Nanobody design against YybR

Target, the putative HTH-type transcriptional regulator YybR: MTVAETKVKAAREREEACLTPCPIERGMRIIGGKWKGSILWHLQDGPMRFNELTRQLGGASKKMVDQRLKEMEQQGLVSRHVLSTRPIAVAYEITEFGRSSLAVLDQLRAWAEQHQL

Starting nanobody: QVQLQESGGGLVQAGGSLRLSCAASGRNVRIYTSGWFRKAPGKEREFVAAILLRRGSTYYADSVKGRFAFSRDNAKNTVYLQMNSLKPEDTAVYYCVADDFAILSGFREEDFAYWGQGTQVTVSS

Predicted complex (target, then binder):
Amino acid sequence: MTVAETKVKAAREREEACLTPCPIERGMRIIGGKWKGSILWHLQDGPMRFNELTRQLGGASKKMVDQRLKEMEQQGLVSRHVLSTRPIAVAYEITEFGRSSLAVLDQLRAWAEQHQL
Amino acid sequence: QVQLQESGGGLVQAGGSLRLSCAASGRNVRIYTSGWFRKAPGKEREFVAAILLRRGSTYYADSVKGRFAFSRDNAKNTVYLQMNSLKPEDTAVYYCVADDFAILSGFREEDFAYWGQGTQVTVSS
């Protein structure tokens, strides 16, 4: 491969990355944003009732947690279980897809702790 | 429905040890939290210890911390509570408890859906 061919190949690869979201951006669209990582992390031990989950997420309102969980359900990260309708009570369980992200989240946790973020 | 069967209670001298067992059985058993409450005469039931079964995280009441420890046999759906350095104030009926959901804090009686019949632990001086 000539220098010119290498330069054209590198430019084409950069251009293709600009035209489509890169894998990191695609991953961040799923697991990024406020509270989603913490929610997944707390669901490692099994399904959890909504009120218990909100107690574990200090600083988050119930409305914000509910909104995030609905988004995560649509993304296939968690499944929602209706326990009763009068009064309404729900629980959430991490899916196999959601669980597959936990290794990445653990590395993110370690990096954040290392740098005191 | 989940049935919980306790065993291992009895009479022991102060400073001694006992191991309580709690076996879960029933159709489609899916338990994520297990634990123990105890009731001494003239007192309300109180939380003793809990374990999250998926990862093995444990929680202990301050009065038993360092003296009581969980272990488990996943193949038998059984948890064990090793009770060491027993004191007369540990005398109580011990109830195994469990729930279909993960419980990380609070550990109130109403948080647990399933209850055993209780096993008597008596610690003599």
């Amino acid at each position: 491969m000539t220098v010119a061919e290498t330069k054209v190949k590198a430019a084409r690869e950069r251009e293709e990355a600009c035209l489509t979201p890169c894998p990191i951006e695609r991953g961040m669209r799923i697991i990024g944003g406020k509270w989603k990582g913490s929610i997944l992390w707390h669901l490692q031990d099994g399904p959890m009732r909504f009120n218990e989950l909100t107690r574990q997420l200090g600083g988050a309102s119930k409305k914000m947690v509910d909104q995030r969980l609905k988004e995560m359900e649509q993304q296939g990260l968690v499944s929602r279980h209706v326990l009763s309708t009068r009064p309404i009570a729900v629980a959430y369980e991490i899916t196999e897809f959601g669980r597959s992200s936990l290794a990445v989240l653990d590395q993110l946790r370690a990096w954040a702790e290392q740098h005191q973020l | 429905q989940v049935q919980l069967q306790e065993s291992g209670g009895g009479l022991v001298q102060a400073g001694g040890s006992l191991r309580l067992s709690c076996a879960a059985s029933g159709r489609n058993v899916r338990i994520y939290t297990s634990g123990w409450f105890r009731k001494a005469p003239g007192k309300e039931r109180e939380f003793v210890a809990a374990i999250l079964l998926r990862r093995g995280s444990t929680y202990y009441a301050d009065s038993v911390k360092g003296r009581f420890a969980f272990s488990r046999d996943n193949a038998k759906n059984t948890v064990y509570l090793q009770m060491n350095s027993l004191k007369p104030e540990d005398t109580a009926v011990y109830y195994c408890v469990a729930d279909d959901f993960a419980i990380l804090s609070g550990f109130r009686e109403e948080d647990f859906a399933y209850w055993g019949q209780g096993t008597q632990v008596t610690v003599s001086s």

The site centres on the target's Gly46–Arg49 loop, flanked by helical residues His42, Gln44, Asp45, Glu52, Arg55 and Gln56. The binder's CDR1 touches the loop, CDR2 gathers around target Asp45, and CDR3 runs from the loop to target Gln56. Numbering is sequential along each chain, and all mutations are in the binder. Every structure and binding outcome here is computed, not measured. The starting nanobody is the first lead.

Round 1. p.Leu52His/p.Ser105Gly replaces a CDR2 leucine resting on target Asp45 and a CDR3 serine hydrogen-bonded to target Glu52 and Gln56. The pair is predicted to make binding far worse, and the lead stands. No reliable complex emerges. Glycine lacks the hydroxyl and may loosen the loop, but either mutation could be responsible.

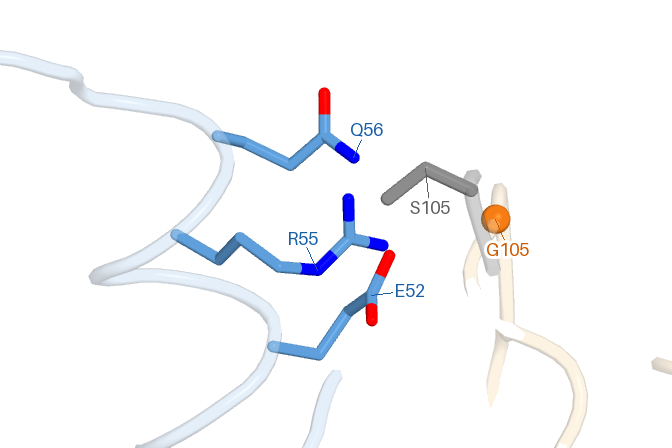
Close-up of p.Ser105Gly (old side chain gray, new orange) with target Glu52, Arg55 and Gln56 (blue). In every panel, a dashed line is a polar contact in that particular model; the description keeps to bonds found in a majority of the models.

Round 2. p.Arg30Ile/p.Tyr32Pro alters CDR1, where Arg30 has no steady contact and Tyr32 lies against target Gly46 and Pro47. Affinity will probably fall sharply relative to the current lead, which stays. The binder's placement becomes uncertain, perhaps because proline removes the aromatic surface and constrains the backbone.

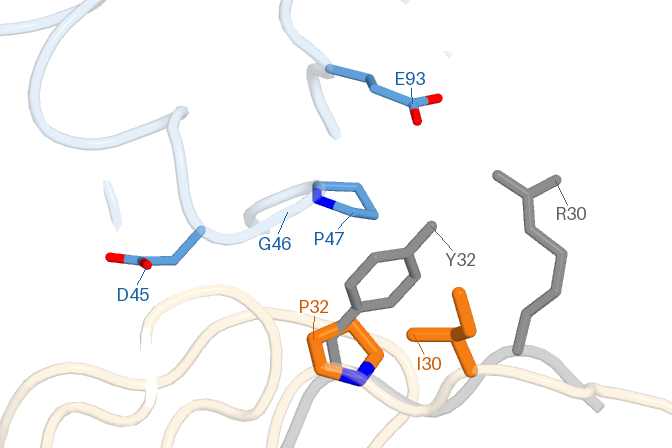
p.Tyr32Pro/p.Arg30Ile with target Gly46, Pro47 and Glu93.

Round 3. p.Arg30Leu/p.Arg54Ser changes Arg30 and CDR2's Arg54, which hydrogen-bonds to the target's Gln44 backbone and touches its Asp45 and like-charged Arg99. The target is expected to find this a much looser partner, so both are dropped. No dependable pose is found. Serine may be too short to replace those contacts.

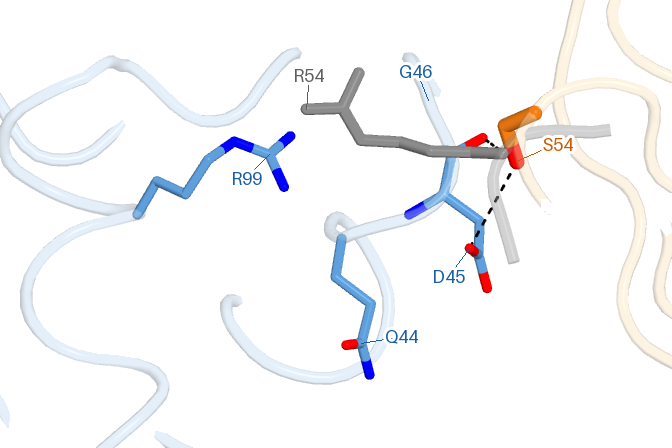
p.Arg54Ser with target Gln44, Asp45 and Arg99.

Round 4. p.Arg54Asn/p.Phe101Trp changes the same Arg54 and CDR3's Phe101, which sits against target Pro47, Met48, Arg49, Leu83 and Ala91. The complex is likely far looser than with the current lead, which remains. Its geometry is unresolved. Tryptophan may crowd the patch, or asparagine may lack reach.

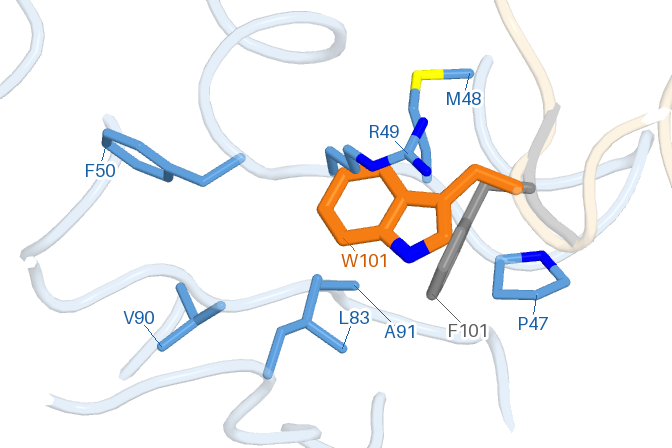
p.Phe101Trp, laid onto the earlier pose, with target Pro47, Arg49, Leu83 and Ala91.

Round 5. p.Tyr32Glu/p.Leu104Ile replaces the tyrosine on the target loop and a CDR3 leucine that touches target His42, Met48 and Gln56, its backbone bonding to target Glu52. The predicted consequence is a large loss, and neither is kept. No trustworthy pose results. Glutamate plausibly suits the nonpolar loop surface poorly, and isoleucine's branching may also interfere.

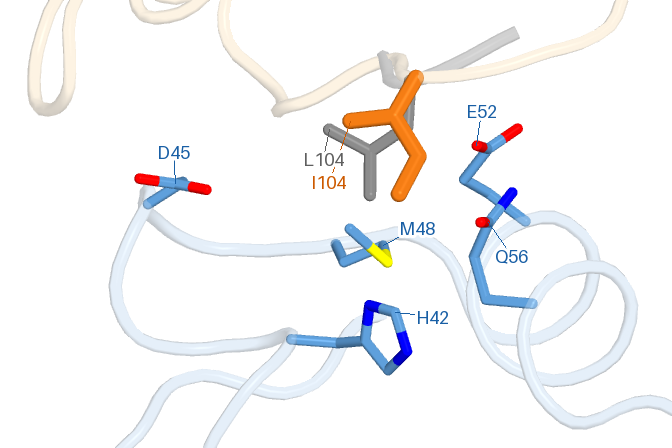
p.Leu104Ile with target His42, Met48, Glu52 and Gln56.

Round 6. p.Leu52Phe alone enlarges the CDR2 residue resting on target Asp45. It makes modelled binding far worse and is discarded. No convincing complex forms, suggesting little room for a ring beside Asp45.

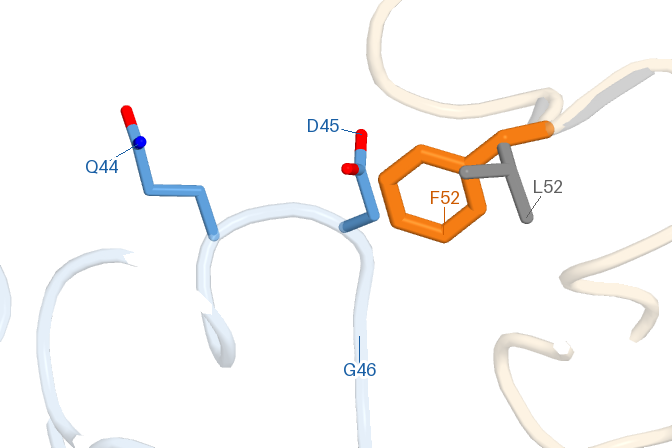
p.Leu52Phe, laid onto the earlier pose, with target Gln44, Asp45 and Gly46.

Round 7. p.Leu104Ala trims the side chain lying against target His42, Met48 and Gln56. Affinity will probably increase, and this becomes the current lead. Ala104 keeps only the backbone bond to target Glu52, while binder Ser105 gains hydrogen bonds to target Glu52 and Arg55. Removing leucine may let CDR3 settle better against this largely polar surface.

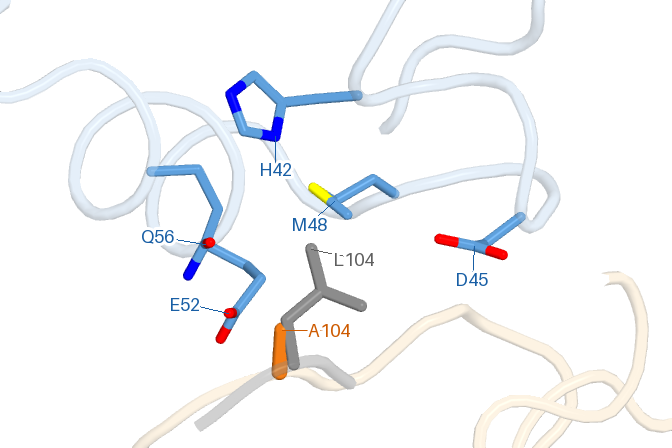
p.Leu104Ala with target His42, Met48, Glu52 and Gln56.

Round 8. p.Tyr32Phe/p.Arg55Thr removes the hydroxyl from the ring on target Gly46 and Pro47, and replaces the CDR2 arginine that touches target Gln44 and forms a salt bridge with target Asp45. A looser partner is predicted, so the Ala104 lead stays. Phe32 preserves the ring's contacts, and Thr55 hydrogen-bonds to Asp45. The lost charge pairing is the likelier cost.

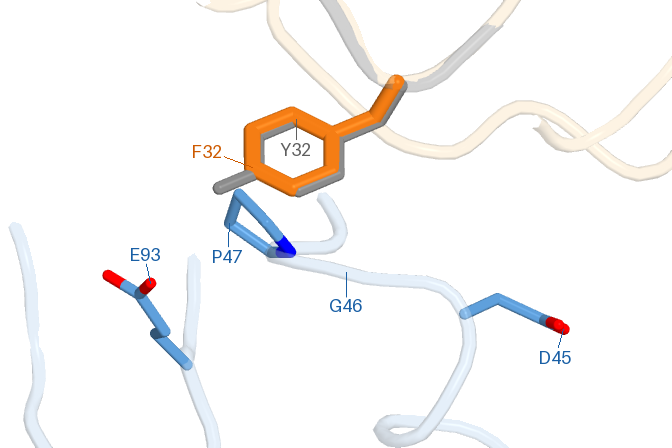
p.Tyr32Phe with target Asp45, Gly46 and Pro47.

Round 9. p.Arg54Asp/p.Arg55Ser replaces both CDR2 arginines around target Asp45. The complex is likely much looser than with the current lead, and the pair is dropped. Asp54 only grazes target Gln44, Asp45 and Gly46, while Ser55 hydrogen-bonds to Asp45. Trading positive charges for a negative one beside an aspartate probably hurts.

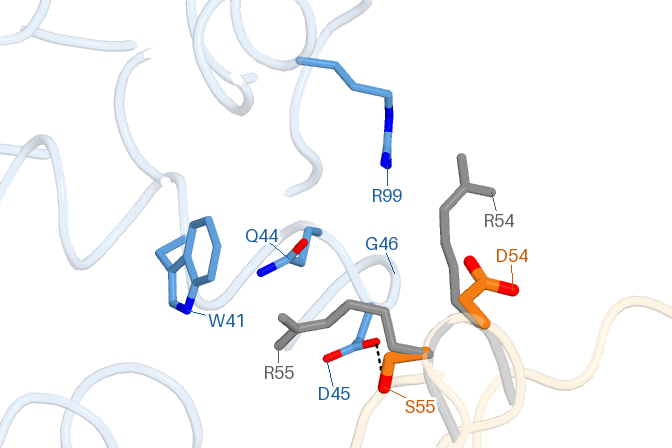
p.Arg54Asp/p.Arg55Ser with target Gln44, Asp45 and Arg99.

Round 10. p.Leu52His/p.Ala104Lys changes the leucine on target Asp45 and the alanine whose backbone bonds to target Glu52. The computed effect is a loss, leaving the lead unchanged. His52 still touches Asp45. Lys104 forms a salt bridge with it, hydrogen-bonds to target His42 and lies along target Met48 and Gln56. These contacts do not explain the loss; histidine may fit poorly.

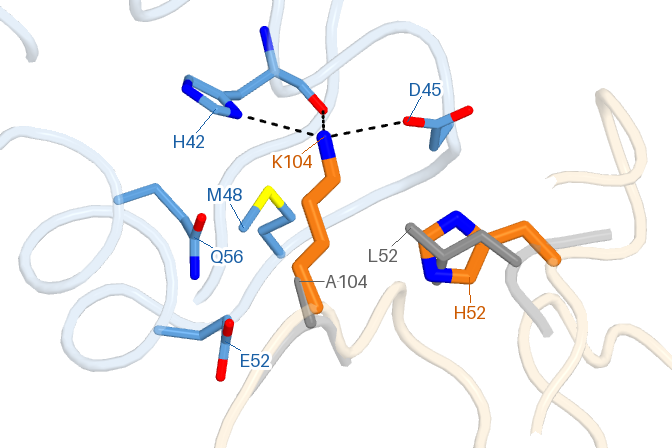
p.Ala104Lys/p.Leu52His with target His42, Asp45, Met48 and Gln56.

Round 11. p.Ser57Ile/p.Phe101Leu changes a CDR2 serine with no steady contact and the ring spanning target Pro47–Arg49, Leu83 and Ala91. Predicted binding improves, and both join the current lead. Ile57 brushes target Asp45, Leu101 retains only target Pro47 and Arg49, and binder Asp99 loses its salt bridge to Arg49. Binder Ala102 now touches target Gly46, possibly reflecting closer seating, but neither mutation can be credited alone.

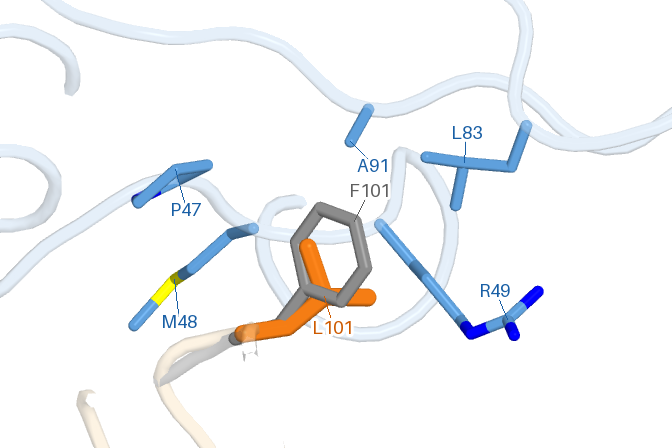
p.Phe101Leu with target Pro47, Arg49, Leu83 and Ala91.

Round 12. p.Leu52Ile/p.Ile103Thr alters the leucine on target Asp45 and a CDR3 isoleucine that grazes target Glu52. Affinity will probably drop steeply, so the round 11 lead holds. Both replacements keep those contacts, and binder Arg30 gains a salt bridge to target Glu93, leaving the loss unexplained. Side-chain shape may matter for supporting the binder's loops.

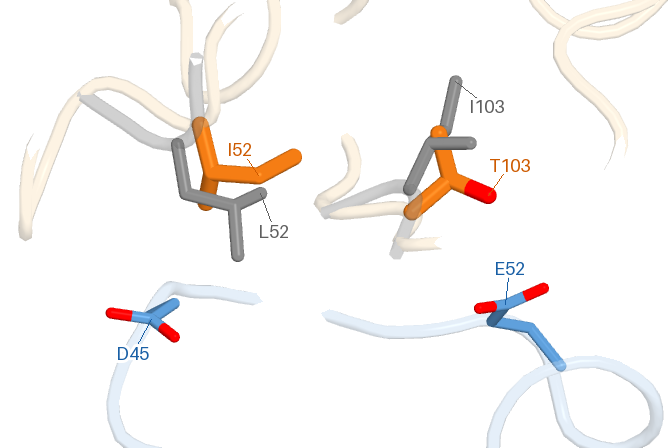
p.Leu52Ile/p.Ile103Thr with target Asp45 and Glu52.

Round 13. p.Tyr32Trp/p.Ser105Tyr enlarges the ring on the target loop and the serine hydrogen-bonded to target Glu52, Arg55 and Gln56. The target should find this a far looser partner, by prediction, and neither is retained. Trp32 additionally reaches target Asp45. Tyr105 leans on target Arg55 but keeps only the backbone bond to Glu52, so losing serine's network is a plausible cause.

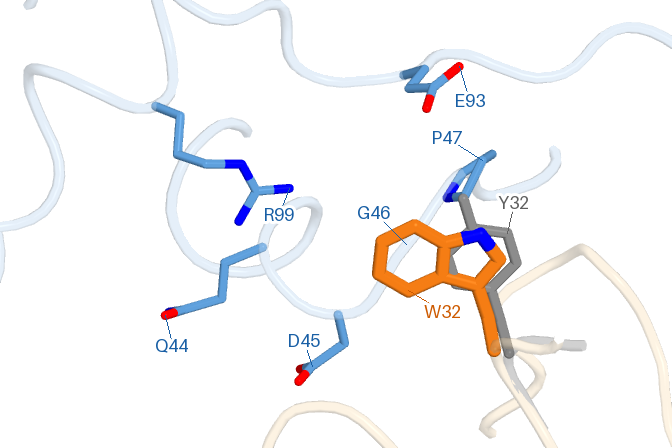
p.Tyr32Trp with target Asp45, Gly46 and Pro47.

Round 14. p.Leu52Phe/p.Ile57Glu changes two CDR2 residues, one resting on target Asp45 and one brushing it. The complex is likely far looser than with the current lead, which stays. No credible pose appears. Phe52 had this effect alone in round 6, and Glu57 may add charge repulsion.

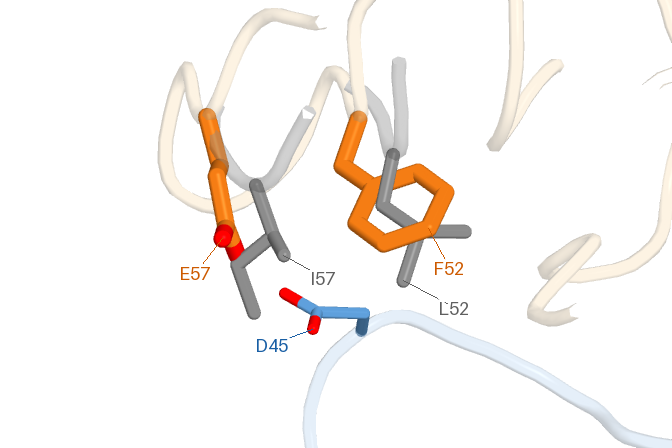
p.Leu52Phe/p.Ile57Glu with target Asp45.

Round 15. p.Ala104Lys/p.Gly106Met lengthens two CDR3 residues: alanine, held to target Glu52 through its backbone, and glycine, which has no steady contact. A gain is predicted, and this becomes the current lead. Lys104 again pairs with target Asp45, hydrogen-bonds to target His42 and lies along target Met48 and Gln56. Met106 rests on target Arg55. Both may contribute, and the result points toward His52 as the liability in round 10.

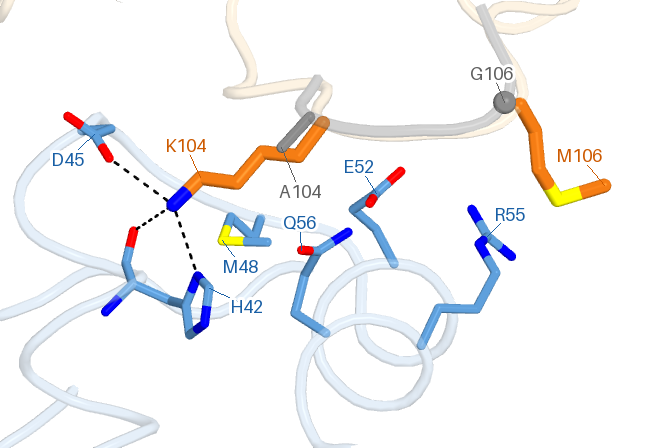
p.Ala104Lys/p.Gly106Met with target His42, Asp45, Arg55 and Gln56.

Round 16. p.Lys104Ile alone replaces the lysine engaging target His42 and Asp45. Modelled binding becomes far worse, so lysine stays. Ile104 touches target Met48, Glu52 and Gln56 without polar bonds, and binder Ala102 loses contact with Asp45. Since alanine is tolerated here, isoleucine's branched bulk probably matters alongside the lost charge.

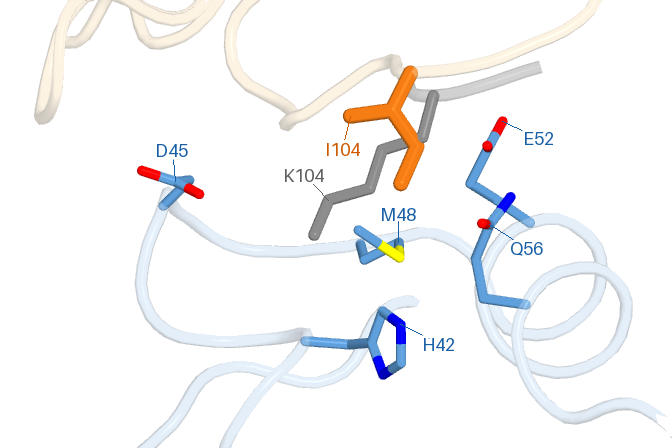
p.Lys104Ile with target His42, Asp45, Met48 and Gln56.

Round 17. p.Asn28Thr/p.Lys104Ile combines that substitution with one at a CDR1 asparagine lacking steady contact. Affinity will probably decrease greatly, and the lead is unchanged. Thr28 also stays clear of the target, while Ile104 behaves as before and likely accounts for the loss.

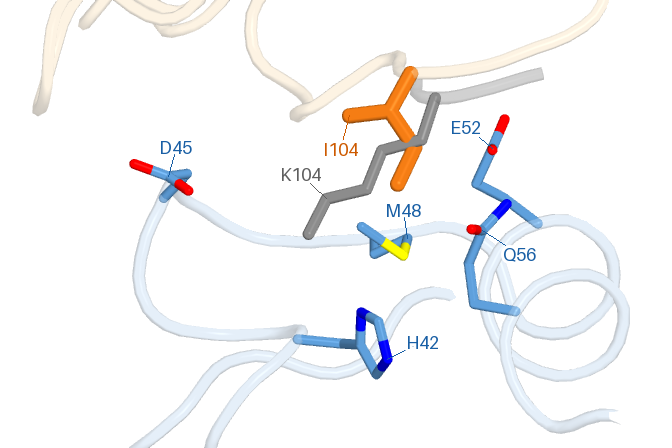
p.Lys104Ile with target His42, Asp45 and Glu52.

Round 18. p.Arg54Tyr/p.Arg55Asp replaces the CDR2 arginines, the first near target Asp45 and Arg99, the second salt-bridged to Asp45. A much looser partner is expected, and both are dropped. Tyr54 hydrogen-bonds to target Arg99, but Asp55 faces Asp45 with the same charge, and that repulsion probably outweighs the new bond.

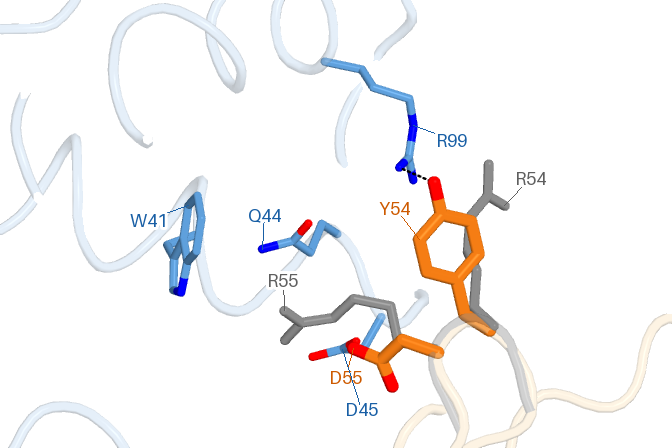
p.Arg54Tyr/p.Arg55Asp with target Gln44, Asp45 and Arg99.

The best design is the round 15 lead, p.Ser57Ile/p.Phe101Leu/p.Leu104Lys/p.Gly106Met, predicted to bind far better than the start, with a confidently modelled interface.

Final sequence: QVQLQESGGGLVQAGGSLRLSCAASGRNVRIYTSGWFRKAPGKEREFVAAILLRRGITYYADSVKGRFAFSRDNAKNTVYLQMNSLKPEDTAVYYCVADDLAIKSMFREEDFAYWGQGTQVTVSS

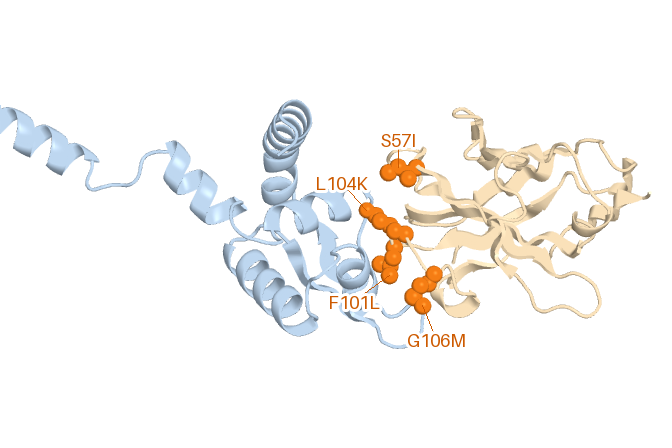
The final complex, target pale blue and binder pale orange, with side chains that differ from the start as orange spheres.

The predictions favor positive charge around target Asp45, supplied by binder Arg55 and Lys104, with the lysine also bonding to target His42. They favor keeping binder Leu52 and Arg54 beside it, although Arg54 is never changed alone. Binder Tyr32, Leu101 and Ala102 cover the target's Gly46–Arg49 loop with an aromatic ring, a medium hydrophobic side chain and a small residue whose backbone bonds to Pro47. Binder Ser105 offers a compact hydroxyl to target Glu52 and Arg55, Met106 adds nonpolar contact with the latter, and binder Asp99 and Asp100 pair with target Arg86.

The predictions argue most directly against phenylalanine at binder position 52 and isoleucine at 104. Paired mutations also suggest avoiding other replacements of Leu52, acidic CDR2 residues near target Asp45, and loss of the serine at binder position 105.